The starting design was a 78-residue helical minibinder, set against a bacterial MIP18 family-like domain-containing protein.

Target sequence: MQQQMVVTRRQTPARRVPSGVPVDIPEGEFVNIRQSLGGNYTVTWQGNMLRIDGTDADAIGCEPEKLDFTDDGSGRVQEAQVWAALETIYDPEIPINLVSLGLIYKVEVEGGQVSIDMTLTAPGCGMGPVLVSDVEYRVGKVPNVAKVVVNLVFDPPWSREMMSEEAQLEAGLFF

Starting binder sequence: DREYYEAFLRRKEGEMSPGEMMYARIIMELYFEFLEEGNLESLFTAINSTRDKKDFYEEEERRALLSKLEASLEKYLQ

Modelled complex:
Amino acid sequence: MQQQMVVTRRQTPARRVPSGVPVDIPEGEFVNIRQSLGGNYTVTWQGNMLRIDGTDADAIGCEPEKLDFTDDGSGRVQEAQVWAALETIYDPEIPINLVSLGLIYKVEVEGGQVSIDMTLTAPGCGMGPVLVSDVEYRVGKVPNVAKVVVNLVFDPPWSREMMSEEAQLEAGLFF
Amino acid sequence: DREYYEAFLRRKEGEMSPGEMMYARIIMELYFEFLEEGNLESLFTAINSTRDKKDFYEEEERRALLSKLEASLEKYLQ
Repeated sequence: MQQQMVVTRRQTPARRVPSGVPVDIPEGEFVNIRQSLGGNYTVTWQGNMLRIDGTDADAIGCEPEKLDFTDDGSGRVQEAQVWAALETIYDPEIPINLVSLGLIYKVEVEGGQVSIDMTLTAPGCGMGPVLVSDVEYRVGKVPNVAKVVVNLVFDPPWSREMMSEEAQLEAGLFF
Repeated sequence: DREYYEAFLRRKEGEMSPGEMMYARIIMELYFEFLEEGNLESLFTAINSTRDKKDFYEEEERRALLSKLEASLEKYLQ
């Protein structure tokens, strides 16, 4: 594996893999980039394996992903923006966004709290906490969101029929 | 023990998801950095990461991998 050592350009939010526990990397720290897949980065730093969201990629000298959410000044969370944020997140098992995969069963907005019921393509997969942390982070960037609650649910079980028709074509599934 | 680790991951390819395999391969490469370059931080990172990934491996397999990594550390410290 080719690795790339870089210096953090600012304090960098990161999360432990796979738990999602937040870790802030100070400015001026040496990190090794191990993987850049799906717009997110896996780095190692001081004995830790950490995930850096692509919207913070500038901190490690990479081109950041831009999420364009306009705050309308109402002070309210716009549910459409929550769904848009979810569409930027790709499943690590099937590289299609979470909404097109049918993994999002419910979105509820109550004041500044966003509650999301979501599932996984394979229950018991060790990647669940990674996905939960990605959702929490990106939905948290939606204007006026104060708290994100993600609930992993497995009833009903996910099936390929829950994918959008377009996503099923992209995945190469028979109709 | 590169051959052992490679054989282990080959066996797991059909059992682990692509995302799980990606992280498992990164852990393997950290161990190889220690074996090839003496990079002790890489070995510590491999040990810590193997401990943290309870759901990626069957528990008996995880403990076996940890045992090999920790034995490498003990041998280095002698």

The binder lay with its second and third helices against the target's strands and neighboring loops. From helix 2, M22, Y23, I26 and L30 covered a surface that included the target's Q35, T42, T44 and M49, while E33 formed a salt bridge with target R34. Helix 3 hydrogen-bonded to the target's backbone at Q46 and G47, and the following loop brought K53 and F56 to the target's V17 and P18.

All structures and outcomes here were computed, so the rankings reflect predicted interface quality and not measured affinity. Each candidate was made from, and compared with, the best design up to that point, called the working design. Mutations always refer to the binder.

## Candidate 1: F44E

F44E put an acid in place of a helix 3 aromatic ring that had no lasting contact with the target. Benchmarked against the working design, the variant ranked about equally for predicted binding. Glutamate made no steady contact either, which may explain why so different a side chain mattered so little. F44 stayed.

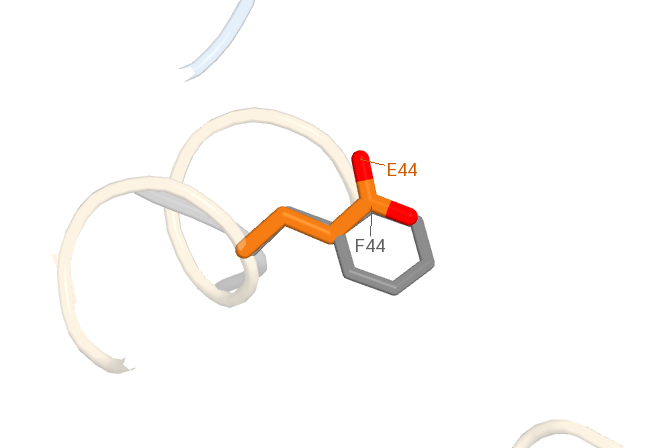
F44E, with no target residue near enough to draw; close-ups show the old side chain in gray, the new one in orange and target residues in blue. Here and below, any dashes link polar atoms that lie close in one sampled model; a bond that most other predictions lack is treated as absent in the text.

## Candidate 2: L69M

L69, in helix 4, had no steady hold on the target. After L69M, the binder was predicted to gain affinity over the working design. Methionine did not engage the target either, so the contacts offered no explanation, though altered packing within the binder was a possibility. The mutation was carried forward.

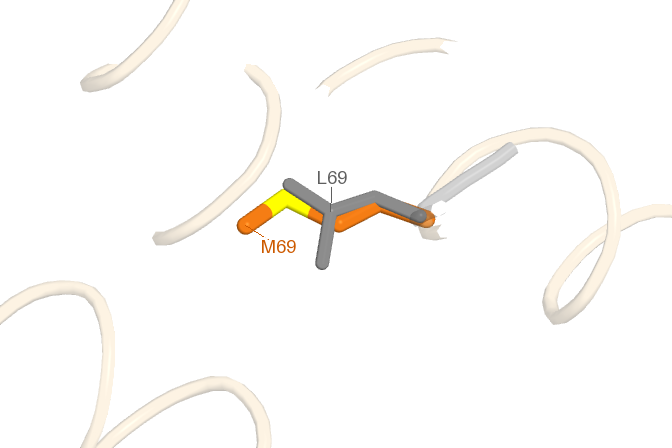
L69M, with no target residue close enough to show.

## Candidate 3: P18L

The binder's P18, at the start of helix 2, rested against target E93. Replacing it with leucine seemed to hurt predicted binding. Leucine leaned on the same glutamate, leaving the decline unexplained by contacts. Proline often suits a helix's first turn, but any such advantage could have depended on the surrounding sequence. Proline was kept.

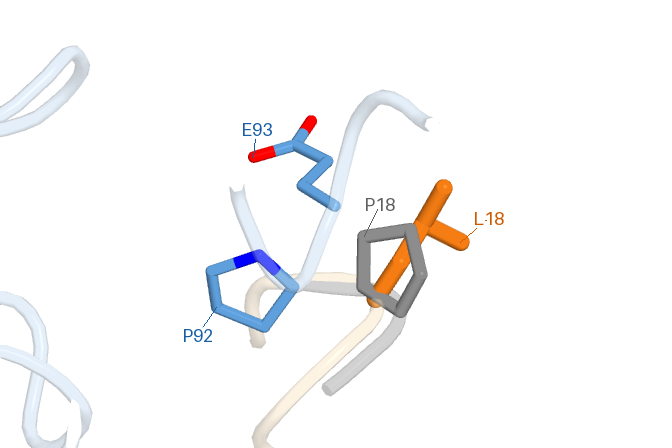
P18L beside target P92 and E93.

## Candidate 4: S49D

S49, in helix 3, only grazed target M49. Relative to the working design, S49D was predicted to disfavor complex formation. Aspartate pressed against the methionine, and the backbone of binder G19 gained a hydrogen bond to target E93. The cost of placing a charge against a nonpolar side chain may have outweighed these additions. Serine remained.

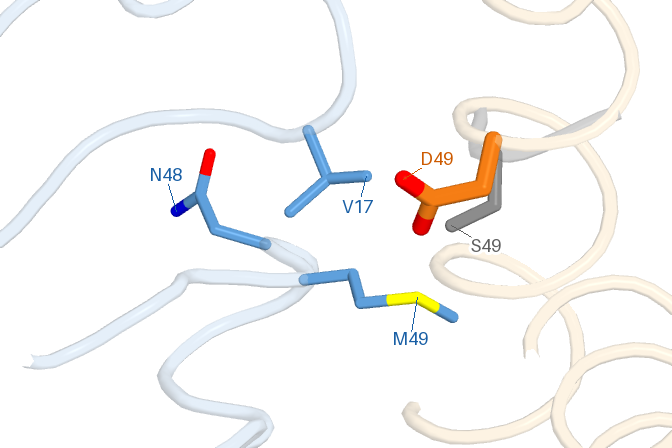
S49D with target V17, N48 and M49.

## Candidate 5: Y23W

Y23 projected from helix 2 onto the target's V17, T42, M49 and M127 and hydrogen-bonded to its R51. The Y23W variant ranked far below the working design for predicted binding. Tryptophan reached target P18 and V130 but gave up T42 and the bond to R51, while binder E20 came away from target C125. The site probably suited tyrosine's smaller ring and polar tip, and the mutation was discarded.

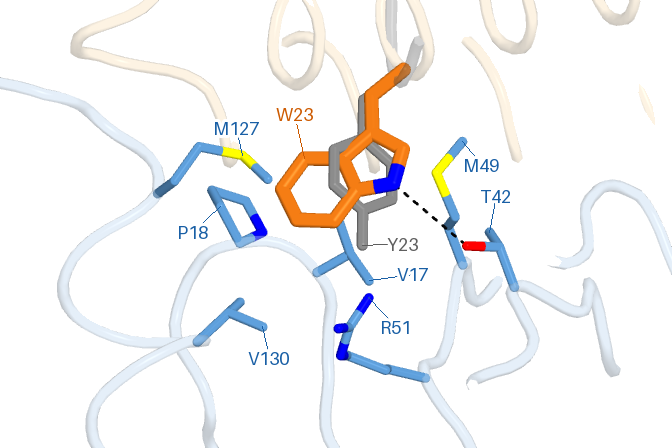
Y23W among target V17, P18, T42, M49, R51, M127 and V130.

## Candidate 6: E15V

E15 sat in the loop before helix 2, without a persistent target contact. With E15V, the binder showed a computed gain in affinity. Valine also stayed clear of the target, but binder F56 now packed against target P18 and M127, contacts the preceding model lacked. The benefit may therefore have been indirect, through a small change in how the binder sat. V15 joined M69 in the working design.

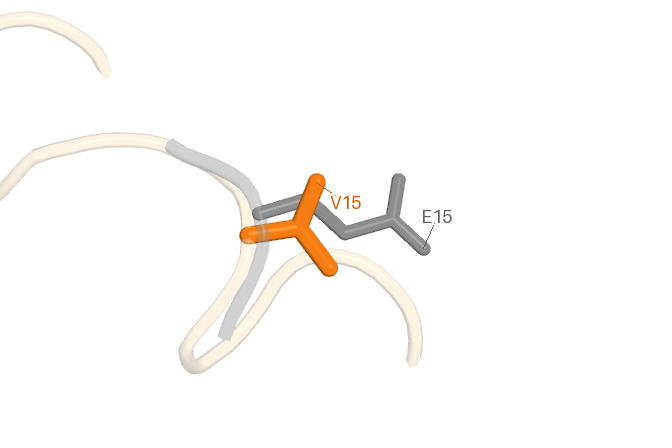
E15V, with no target residue within drawing range.

## Candidate 7: I26T

I26, in helix 2, lay across the target's strand residues R34, T42 and M49. I26T seemed to hurt predicted binding severely, and the complex could no longer be modelled with confidence, so no new contacts could be assigned. Threonine is branched like isoleucine but smaller and polar, which suggested that this spot needed hydrophobic bulk. Isoleucine was retained.

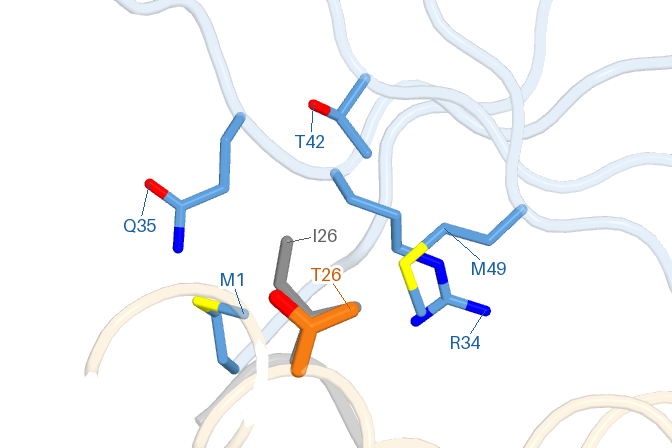
I26T with target M1, R34, Q35, T42 and M49.

## Candidate 8: F56I

The ring of F56, in the loop after helix 3, covered target P18, G126 and M127. In the predictions, F56I strongly disfavored complex formation. Isoleucine held no steady target contact. Binder T45 picked up target N48, but the binder's E20 lost its packing on target C125, its Y23 a hydrogen bond to target T42, and its K53 the packing on target V17. Hydrophobicity alone apparently could not replace the ring's reach and flat face, so F56 stayed.

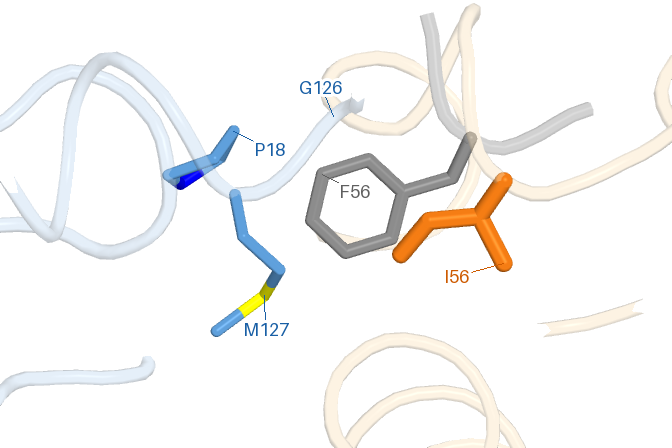
F56I facing target P18, G126 and M127.

## Candidate 9: E33S

E33 tied helix 2 to target R34 through a salt bridge. Set against the working design, E33S ranked far lower for predicted binding. No reliable placement of the binder emerged. Serine is short and uncharged, so loss of the ion pair was the likely cause, although no trustworthy structure was available to confirm it. The mutation was dropped.

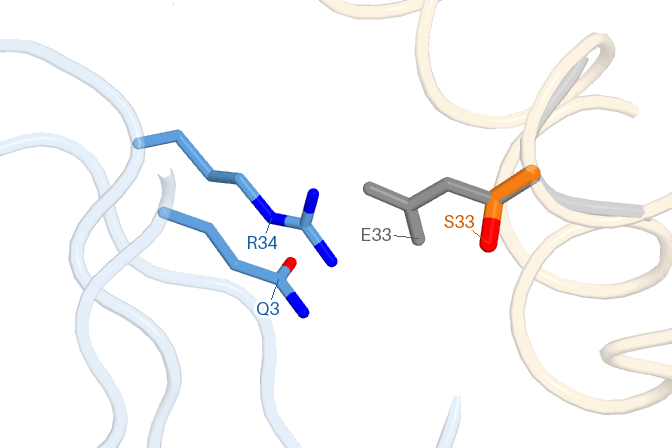
E33S laid onto the earlier design's pose, with target Q3 and R34.

## Candidate 10: K53R

Loop residue K53 lay against target V17 and hydrogen-bonded to its backbone. After K53R, the binder was expected to suffer a large loss in affinity. Arginine preserved both interactions and added target P18, yet binder F56 lost its contact with that proline, and binder Y23 lost its hydrogen bond to target T42. The broad guanidinium group may have crowded its neighbors. The working design was unchanged.

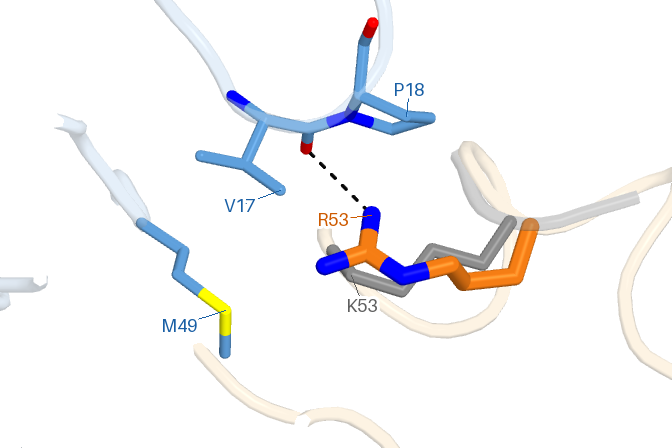
K53R next to target V17, P18 and M49.

## Candidate 11: K53M

K53M replaced the same lysine, with its packing and backbone bond at target V17, by an uncharged chain. This seemed to help predicted binding. Methionine gave up the hydrogen bond and nestled against target V17 and P18. Arginine had also reached both, so the gain more likely came from offering these nonpolar residues a slim, neutral partner. M53 entered the working design.

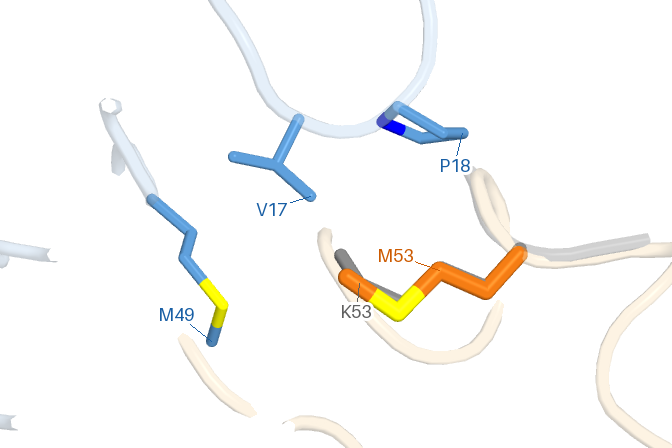
K53M next to target V17, P18 and M49.

## Candidate 12: F44R

F44R placed a positive charge on helix 3, where phenylalanine had no regular target partner. It seemed to leave modelled complex formation essentially unaffected. Arginine found no partner either. With acid, base and aromatic ring faring alike, the position appeared to lie outside the interface, and F44 was left in place.

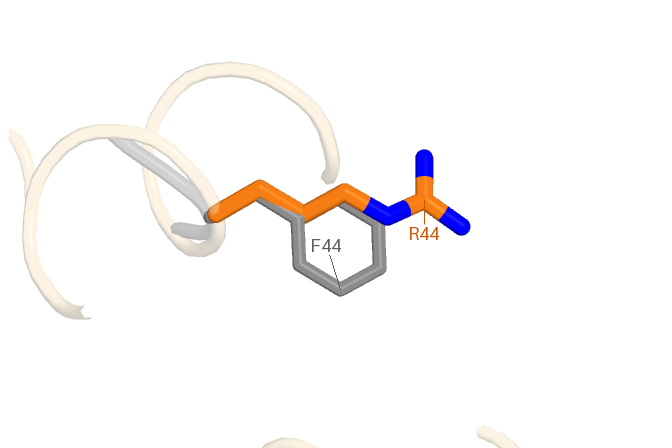
F44R, with no target residue near enough to appear.

## Candidate 13: S17W

S17, just ahead of helix 2, hydrogen-bonded to target E93. The S17W variant ranked below the working design for predicted binding. Tryptophan traded that bond for one to target D91 and spread over the target's I94, L101, T121 and F175. The binder's P18 and E20 also gained contacts, but its M22 left target L37 and its D52 lost a salt bridge to target R16. Accommodating the large ring probably shifted the binder at the expense of established interactions. Serine was kept.

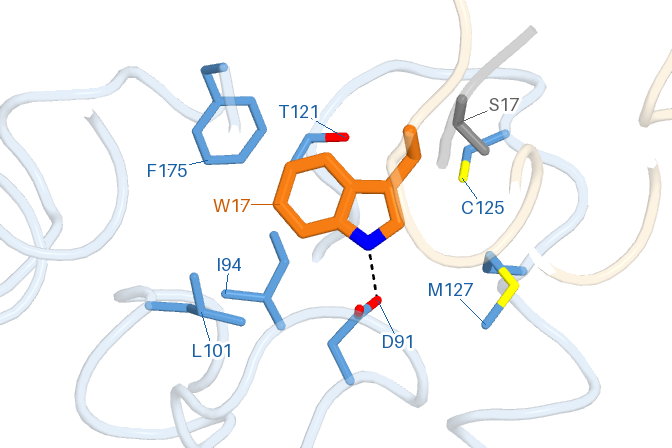
S17W with target D91, I94, L101, T121, C125, M127 and F175.

## Candidate 14: E20R

E20, in helix 2, packed against target C125 and G126 and hydrogen-bonded to the G126 backbone. After the charge reversal E20R, the binder showed a computed loss in affinity. Arginine left that loop to form a salt bridge with target E93. The binder's P18 lost target E93, its Y23 the bond to target T42, and its F56 the contact with target P18. The new ion pair seemingly did not repay these losses, and E20 remained.

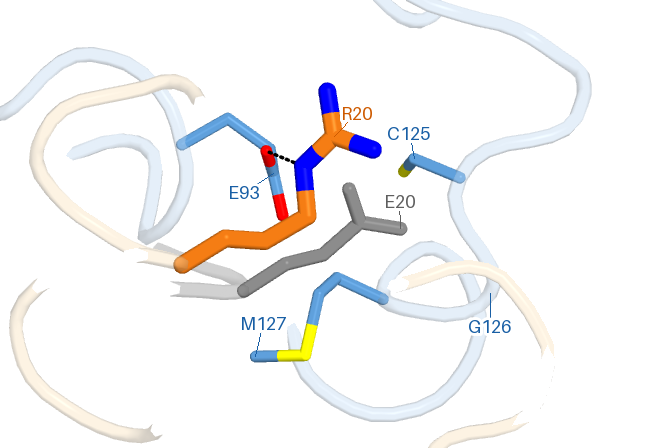
E20R with target E93, C125, G126 and M127.

## Candidate 15: L9F

L9 belonged to helix 1 and made no sustained contact with the target. L9F seemed to matter little for predicted binding. Phenylalanine likewise stayed off the interface, and binder M22 lost its packing on target L37 at no evident cost. The mutation was not adopted.

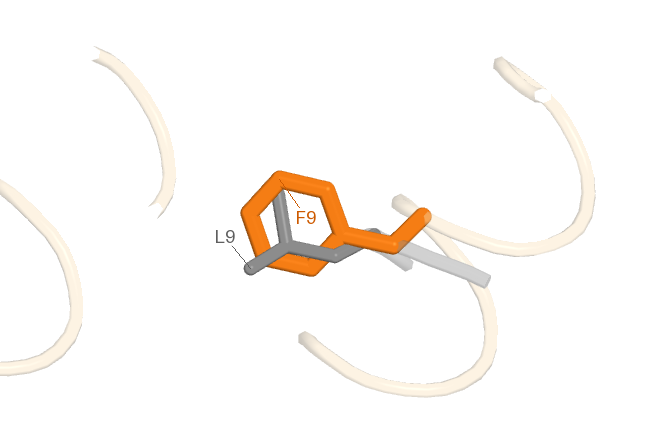
L9F, with no target residue close enough to draw.

## Candidate 16: Y57F

Y57F removed the hydroxyl from a loop tyrosine that did not steadily touch the target. Relative to the working design, predicted complex formation was about the same. The new ring also made no lasting contact. Binder M53 gained target M49 while binder M22 lost target L37, probably minor adjustments. Tyrosine stayed.

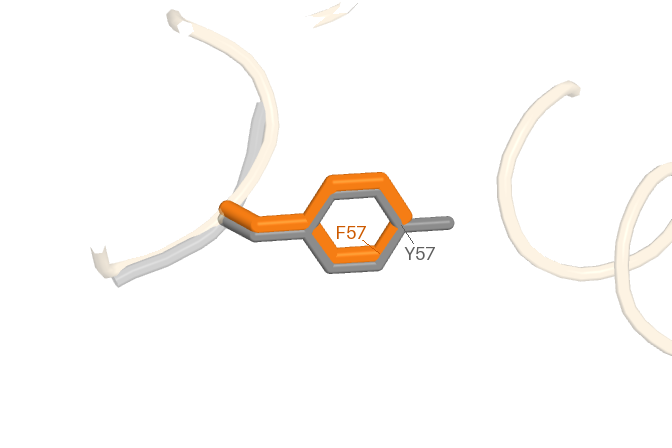
Y57F, with no target residue in drawing range.

## Candidate 17: P18L

P18L was tried again, now in a binder carrying V15 and M53, where the proline still rested on target E93. The variant ranked about level with the working design for predicted binding. Leucine kept the packing and added a hydrogen bond to E93 from its own backbone, which proline cannot donate. That bond may have offset the earlier penalty, but leucine improved neither background, and proline was retained.

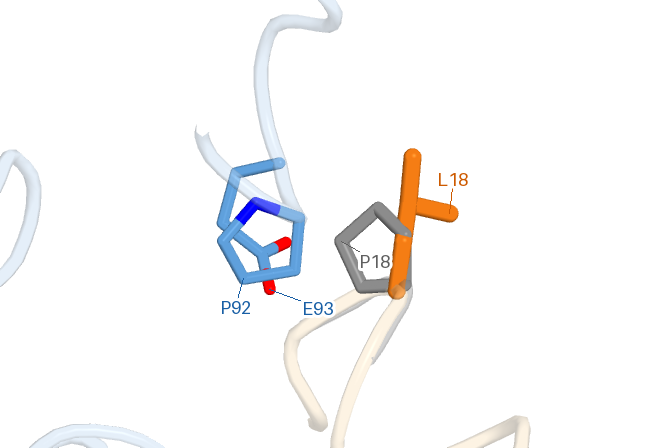
P18L in this later background, beside target P92 and E93.

## The resulting design

The best design overall carried E15V/K53M/L69M. It ranked far above the start for predicted binding, and its interface was modelled with confidence. Of the mutated residues, only M53 steadily touched the target.

Final binder sequence: DREYYEAFLRRKEGVMSPGEMMYARIIMELYFEFLEEGNLESLFTAINSTRDMKDFYEEEERRALLSKMEASLEKYLQ

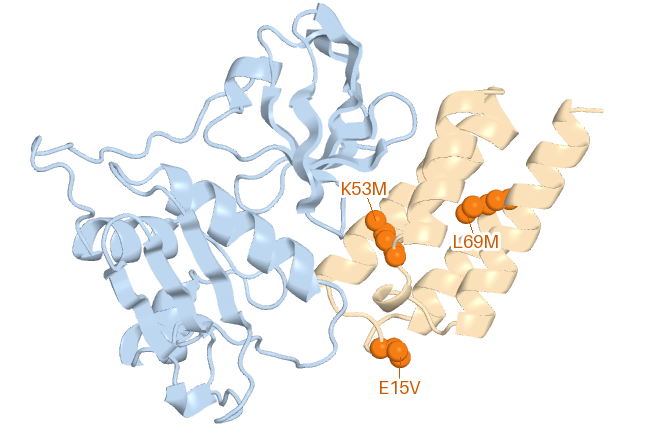
The whole final complex, with the target in pale blue, the binder in pale orange and the side chains that differ from the start as orange spheres.

## What this target wants

The predictions favored an interface built around helix 2 and the loop after helix 3. On the helix, they preferred tyrosine at binder position 23 for both packing and hydrogen bonds to target T42 and R51, hydrophobic isoleucine at 26 over the target's strands, and glutamate at 33 opposite target R34. In the loop, they preferred neutral methionine at 53 against target V17 and P18, and phenylalanine at 56 spanning target P18, G126 and M127. Serine at 17 and glutamate at 20 suited the target loops carrying E93 and G126. The binder's M22, L30, E41, T45, N48 and D52 also made contacts but were never varied.

The models argued against shrinking the side chains at binder positions 26, 33 or 56, and against tryptophan at 17 or 23, arginine at 20 or 53, and aspartate at 49. Away from the interface, positions 9, 44 and 57 tolerated the changes tried, while V15 and M69 were favored, presumably for indirect reasons. New contacts alone were a poor guide to predicted binding, especially when they came at the cost of existing ones.